User: The target is an SCP2 domain-containing protein from Acidimicrobiia: MAKFLSDEWMTEARAIQEEYRGKGTPPMAEARINLEITEVPTDVGDGPIAAKIDTTDGTSELDLGTFESPDASVSLEYETAKAFLVEGNPQAVMQAVMSGKVKITGDMTKILALGAGAPDATAIEVGERLRAITD

The starting design is an 83-residue minibinder: MSFEELAERAEKKLEEAEEILKKKPFDKDEFRRVGYEILDLLDRMEEEIAKAPEEEKRRYAFIFHENSMRMMEFNIRYLEKLQ

Predicted structure:
């Protein structure tokens, strides 16, 4: 098991993403989203982590780094991102929005569309795999 | 409280939140108060799903998902009003 967004975690998460590439229902929208992840624990990193999500190739891909021309950019705390991306808990994001802890710029409708849709069996299995590798 | 009672309350609170979003001037503090109530109801609905008979879990999960997506849409509209 590895800490969310650590190098070890990213290696394992990419392997899971690749195992499921092309399976399940394609993402509802095509988007490139930059994430600035703040309040990162010191045993994971030495400051904010730049991550990005790309759905333009028929799958959802999470990576480290930044798109030069993203559709939208989101700033949120490490625990909020973990709750959403690993635990499948959108309520944590919604609470963070109302408390002023989430900043969104760009095309907000693409962010909503990425969160829409009931998960299919493949998405549920991927979520279970991600939780199994995460501290 | 039963899942059905929680869902009914959540739906009524979501209607209330939508009316706040339509009202002029927009009262952000009122929206936040109602929004926190909705999130509490969603959390409690999720707890009831975990305890529900297997034959009901799928139906409950669908209702929960629909309410969650309405609240997420309202959060986006809330953010747009704050800009």
């Amino acid at each position: 098991m590895a800490k969310f967004l650590s190098d070890e975690w990213m290696t394992e998460a990419r392997a899971i993403q690749e195992e499921y590439r092309g399976k399940g229902t394609p993402p509802m929208a095509e988007a490139r989203i930059n994430l600035e992840i703040t309040e990162v624990p010191t045993d994971v990193g030495d400051g904010p982590i730049a991550a990005k999500i790309d759905t333009t190739d028929g799958t959802s891909e999470l990576d480290l780094g930044t798109f030069e021309s993203p559709d939208a950019s989101v700033s949120l705390e490490y625990e909020t991102a973990k709750a959403f991306l690993v635990e499948g808990n959108p309520q944590a994001v919604m609470q963070a929005v109302m408390s002023g802890k989430v900043k969104i710029t760009g095309d907000m409708t693409k962010i909503l569309a990425l969160g829409a849709g009931a998960p299919d069996a493949t998405a549920i299995e991927v979520g279970e795999r991600l939780r199994a590798i995460t501290d | 409280m039963s899942f059905e009672e929680l869902a009914e309350r959540a739906e009524k609170k979501l209607e209330e939140a939508e009316e706040i979003l339509k009202k002029k001037p927009f009262d952000k503090d009122e929206f936040r108060r109602v929004g926190y109530e909705i999130l509490d109801l969603l959390d409690r609905m999720e707890e009831e799903i975990a305890k529900a008979p297997e034959e009901e879990k799928r139906r409950y999960a669908f209702i929960f998902h629909e309410n969650s997506m309405r609240m997420m849409e309202f959060n986006i509209r809330y953010l747009e009003k704050l800009q």

Where do they meet?

Advisor: Binder helices 2 and 3 cover a largely hydrophobic helical patch around target Q91, M94, V97 and M98. Helix 3 also reaches target I104, M108, L112 and the loop around G117. All structures and binding outcomes here are computed, not measured. Each variant makes swaps in the reference, the best binder so far.

User: Binder Y36, in helix 2, rests on target M98. Should Y36F go into affinity maturation?

Advisor: Optional; predicted binding seems unaffected, so the reference stays. F36 still meets M98, suggesting that this contact doesn't need the hydroxyl.

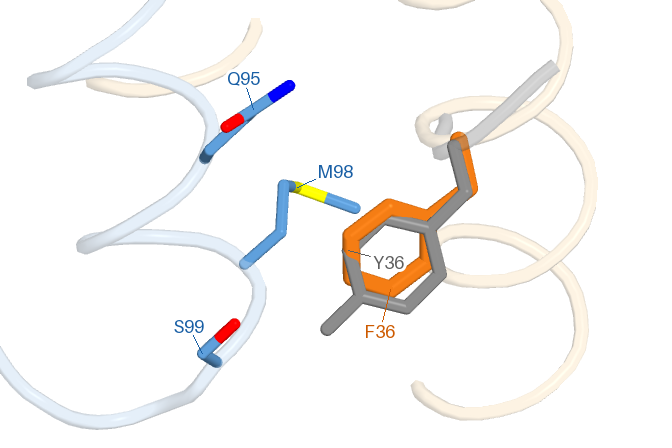
Y36F beside target Q95, M98 and S99, with the old side chain gray, the new one orange and target residues blue. Throughout, dashed lines are the polar contacts of just the one model drawn; the text follows the consensus of the predictions, so the two can differ.

User: Binder R32 in helix 2 grazes target M98, and S68 in helix 3 grazes target M94. True or false: R32K with S68V would outperform the reference.

Advisor: True, as predicted, and this becomes the reference. K32 settles against M98, V68 meets target P90, and binder A61 reaches target P119. Valine plausibly suits the nonpolar proline ring better than serine, though either swap could be responsible.

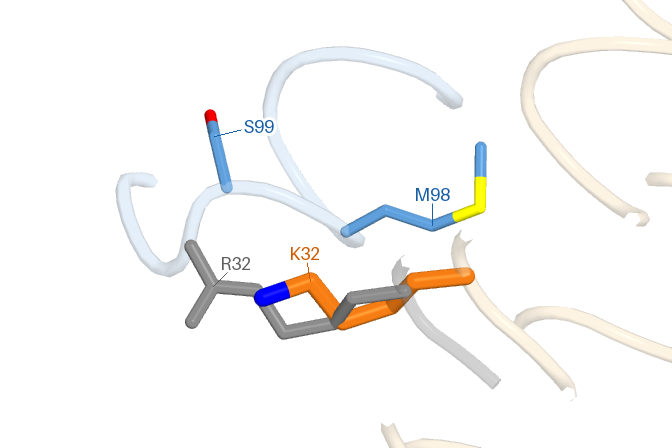
R32K beside target M98 and S99.

User: In helix 2, Y36 touches target M98 and D43 hydrogen-bonds to target Q91. Is binding better after Y36R with D43N, or not?

Advisor: It's predicted to be worse. N43 keeps the hydrogen bond, but R36 only brushes target Q95 and M98. Losing aromatic cover on the methionine may be the cost, although the swaps aren't separated.

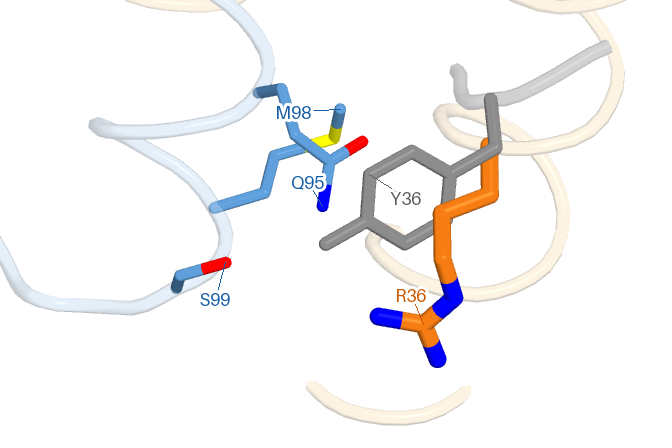
Y36R near target Q95, M98 and S99.

User: Should D43E, at that same partner of target Q91, go forward?

Advisor: No; it seems to undermine modelled binding severely. E43 has no steady target contact. The charge is unchanged, so the extra methylene probably carries the carboxylate out of position.

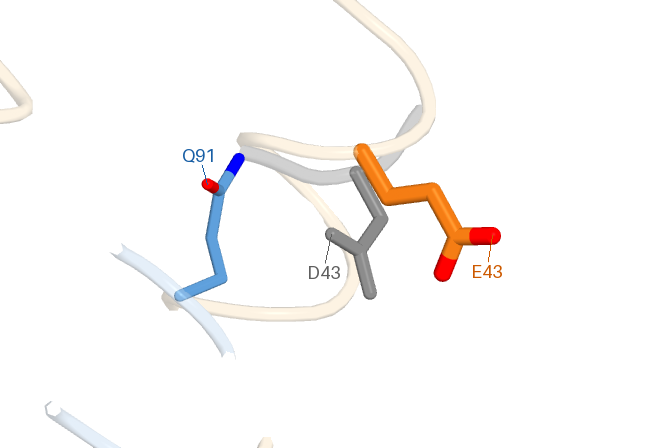
D43E beside target Q91.

User: In helix 3, H65 touches target G117 and P119, hydrogen-bonding to the G117 backbone, while I76 touches target M108 and I111. True or false: H65N with I76F would beat the reference.

Advisor: False, it's expected to underperform. F76 contacts target I104, I111 and L112, but N65 makes no lasting contact. Asparagine may be too small to lie against the loop.

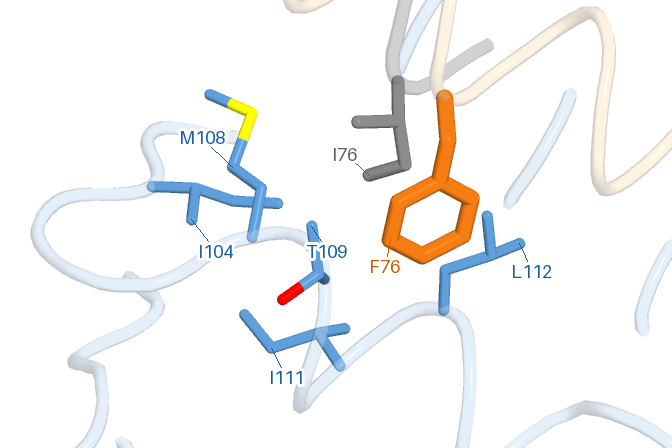
I76F among target I104, M108, I111 and L112.

User: From those same contacts, is binding better after H65W with I76F?

Advisor: Not better; it's about unchanged in the prediction, so neither is kept. W65 lies against target P90, A118 and P119, and F76 again meets target I104, I111 and L112. Since both variants share I76F, their difference suggests that position 65 benefits from a ring.

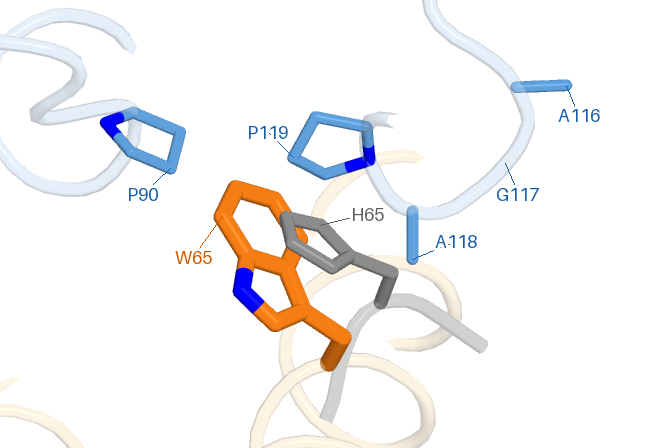
H65W near target P90 and loop residues A116 to P119.

User: Binder Y36 still rests on target M98. With K32 and V68 in place, should Y36F go into maturation?

Advisor: Yes; it seems to boost predicted binding and joins the reference. F36 touches target Q95 as well as M98. The same swap ties in the starting design, so its value apparently depends on the rest of the interface.

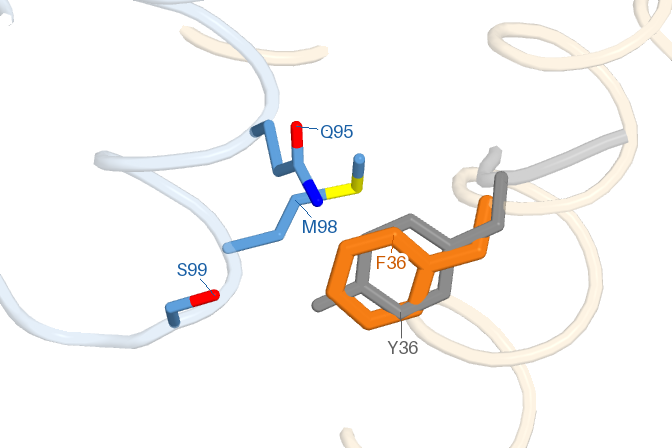
Y36F alongside target Q95, M98 and S99.

User: Binder H65 now lies along target G117, A118 and P119. True or false: H65Y would outperform the reference.

Advisor: False, the two are predicted to tie, and H65 stays. Tyrosine covers the same residues, consistent with the loop accepting different rings.

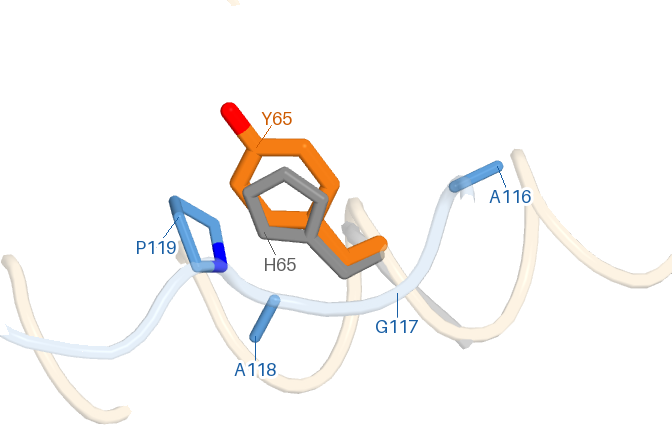
H65Y beside target A116, G117, A118 and P119.

User: M69, in helix 3, touches target A116 and G117. Is binding better after M69D, or not?

Advisor: Computed binding is essentially unchanged, so the reference stands. D69 keeps the A116 contact and hydrogen-bonds to the G117 backbone, perhaps just repaying the cost of pulling water off a carboxylate.

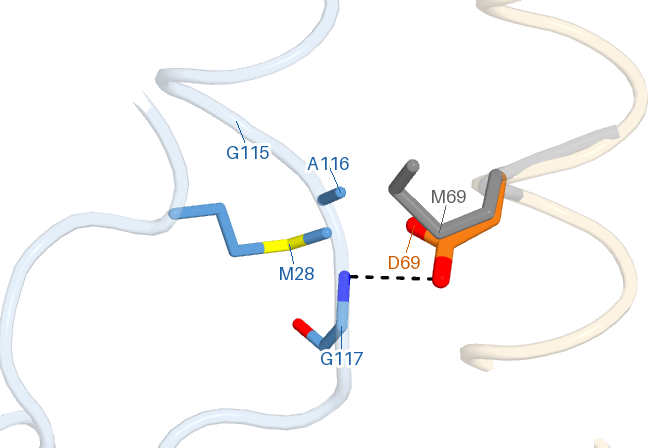
M69D near target G115, A116 and G117.

User: N75 in helix 3 contacts target M94 and V97, and Q83 in the binder's terminal loop contacts target M108. Should N75H with Q83S advance?

Advisor: No; predicted binding is far worse. The binder can't be placed reliably on the target, so there are no trustworthy contacts to explain the loss or single out either swap.

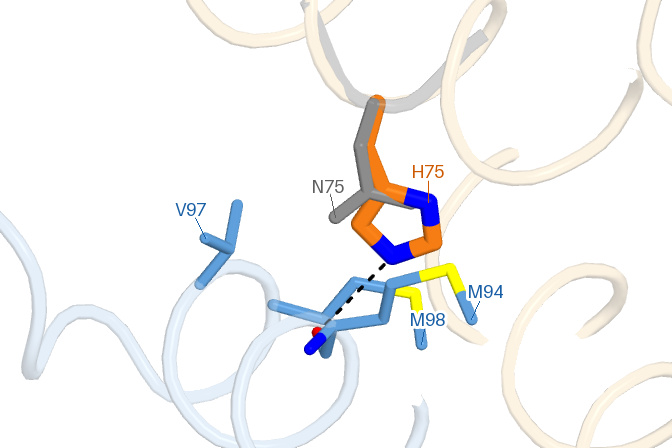
N75H with target M94, V97 and M98.

User: L39, in helix 2, touches target Q91, M94, Q95 and M98, and binder M69 touches target A116 and G117. True or false: L39V with M69D would beat the reference.

Advisor: True, it's expected to bind better, and both swaps carry forward. V39 gives up only M98, D69 again bonds to the G117 backbone, and binder L42 and V68 gain target M94. Because M69D alone ties, L39V appears to matter, alone or with D69. The smaller side chain may let its neighbors approach more closely.

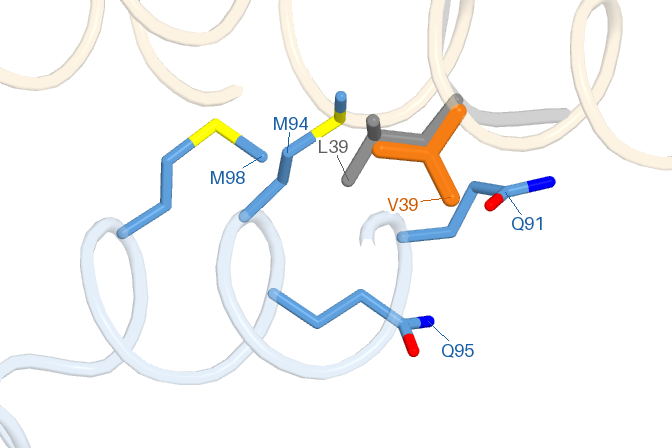
L39V among target Q91, M94, Q95 and M98.

User: Binder K32 leans on target M98, and binder V68 on target P90 and M94. Is binding better after K32F with V68W?

Advisor: No, it's modelled as much worse. F32 contacts target M94, V97 and M98, and W68 contacts target F84, G88 and P90, but the binder shifts and its F31 leaves M98. Tryptophan may be too bulky for the original fit, though F32 could contribute.

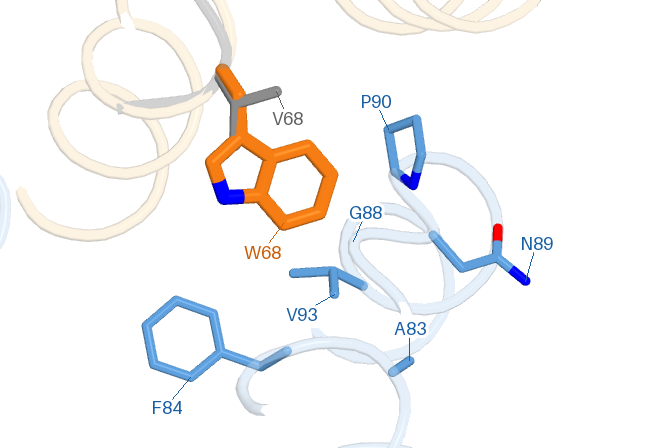
V68W near target F84, G88 and P90, with the old binder laid onto the new pose.

User: Binder V39 sits against target Q91, M94 and Q95. Does V39R belong in the maturation round?

Advisor: No; it seems to weaken predicted binding sharply. R39 keeps Q91 and hydrogen-bonds to Q95 but loses M94, while binder F31 and M71 lose target M98. A long, charged side chain probably disrupts the hydrophobic center.

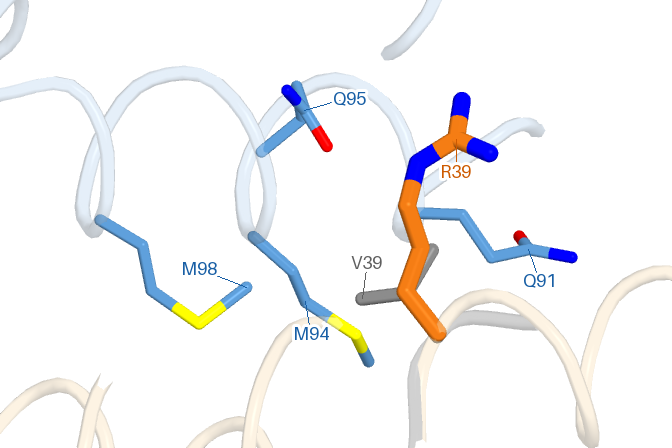
V39R beside target Q91, M94, Q95 and M98.

User: G35 in helix 2 hardly reaches target M98, while L79 in helix 3 contacts target V97 and I104. True or false: G35E with L79M would outperform the reference.

Advisor: False, it's predicted to fall behind. M79 keeps leucine's partners and E35 meets M98, but binder F31 loses M98, and binder F36 and V39 lose target Q95. Glutamate may crowd space that glycine leaves open, though L79M isn't ruled out.

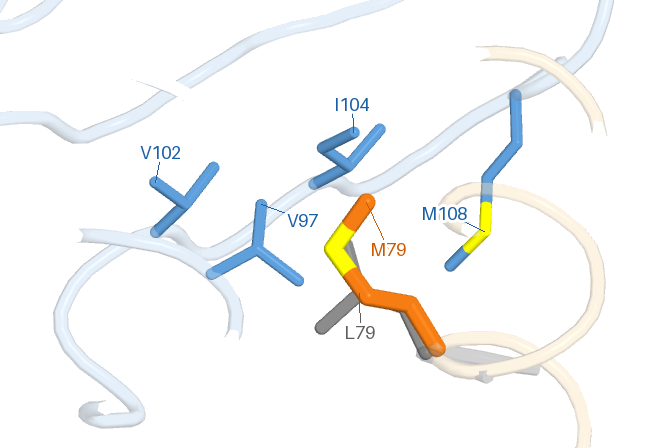
L79M near target V97, V102, I104 and M108.

User: Binder D43 hydrogen-bonds to target Q91, and binder V68 covers target P90 and M94. Is binding better after D43K with V68E, or not?

Advisor: It comes out worse in the prediction. K43 touches Q91 and bonds to target Q95, while E68 touches P90 and bonds to Q91. Binder E46 loses its own bond to Q91. The rearranged polar network probably can't replace the original bonds and valine's packing.

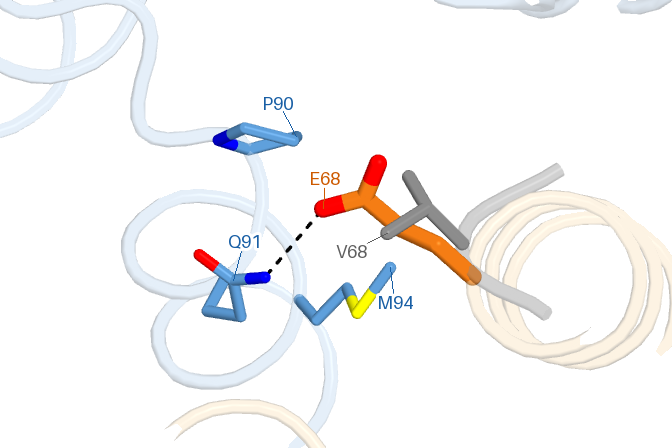
V68E beside target P90, Q91 and M94.

User: In helix 3, F64 skims target Q91, and V68 still covers target P90 and M94. Should F64M with V68Y go forward?

Advisor: No; computed binding drops steeply. M64 stays marginal, while Y68 meets P90 and bonds to Q91 but leaves M94. Binder E46 again loses its Q91 bond. As with tryptophan, bulk at 68 is a likely but unisolated cause.

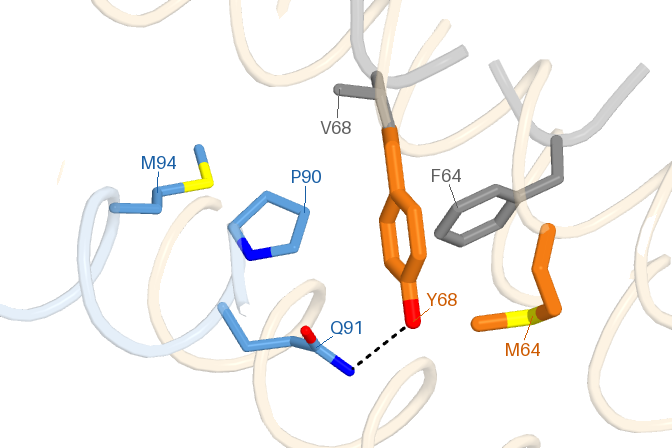
V68Y and F64M near target P90, Q91 and M94.

User: Binder N75 rests against target M94 and V97. True or false: N75V would beat the reference.

Advisor: False, a tie is predicted, so N75 remains. Valine keeps both partners, suggesting that compact size matters more here than polarity.

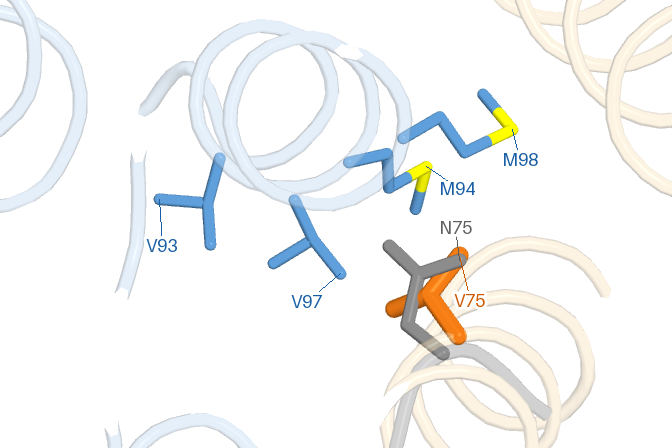
N75V among target V93, M94, V97 and M98.

User: F31, in helix 2, touches target M98, and binder F64 skims target Q91. Is binding better after F31I with F64L?

Advisor: No, it's expected to be worse. I31 still meets M98, L64 has no stable target contact, and binder L42 and V68 lose target M94. One or both rings may help position the helices.

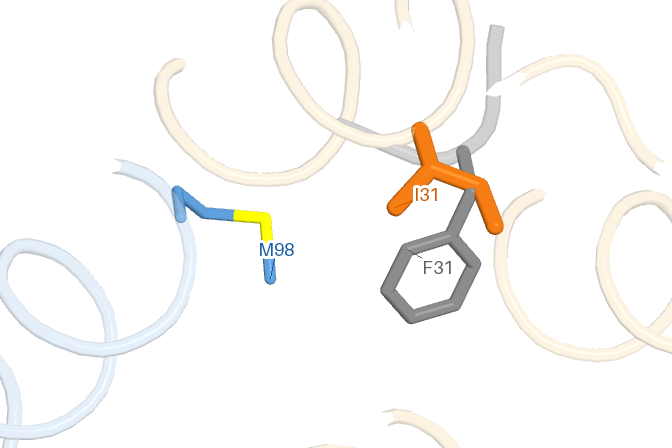
F31I beside target M98.

User: Which design is best overall?

Advisor: The one carrying R32K, Y36F, L39V, S68V and M69D: MSFEELAERAEKKLEEAEEILKKKPFDKDEFKRVGFEIVDLLDRMEEEIAKAPEEEKRRYAFIFHENVDRMMEFNIRYLEKLQ

It is predicted to bind far better than the start, with a confidently modelled interface.

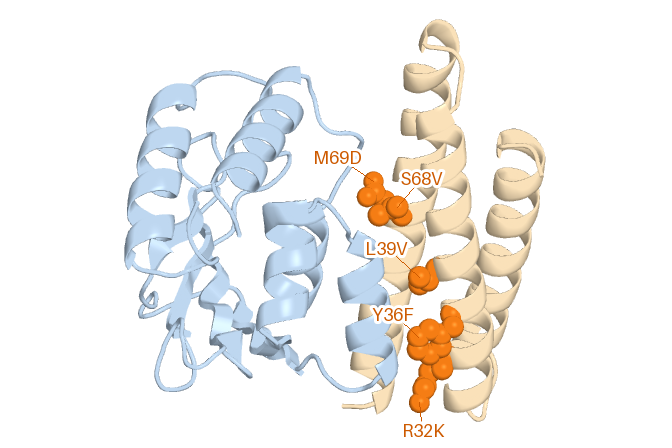
The final complex, with the target pale blue, the binder pale orange and side chains that differ from the start as orange spheres.

User: What does this target want from a binder?

Advisor: The predictions favor close, mostly nonpolar packing over target P90, M94, V97 and M98. That means small valines at binder 39 and 68 and phenylalanines at 31 and 36, supported by K32, M71, M72 and a compact residue at 75. Binder I76 and L79 extend this surface toward target I104, M108 and L112.

At the edges, they favor binder D43 and E46 hydrogen-bonding to target Q91. Along the target's G117 loop, they favor a ring at binder 65 and accommodate a backbone-bonding aspartate at 69.

They disfavor glutamate at 43 and arginine at 39, as well as variants with large or charged residues at 68 or charges at 35 or 36, although those come paired with other swaps. A new hydrogen bond doesn't improve predicted binding here when the surrounding packing is disrupted.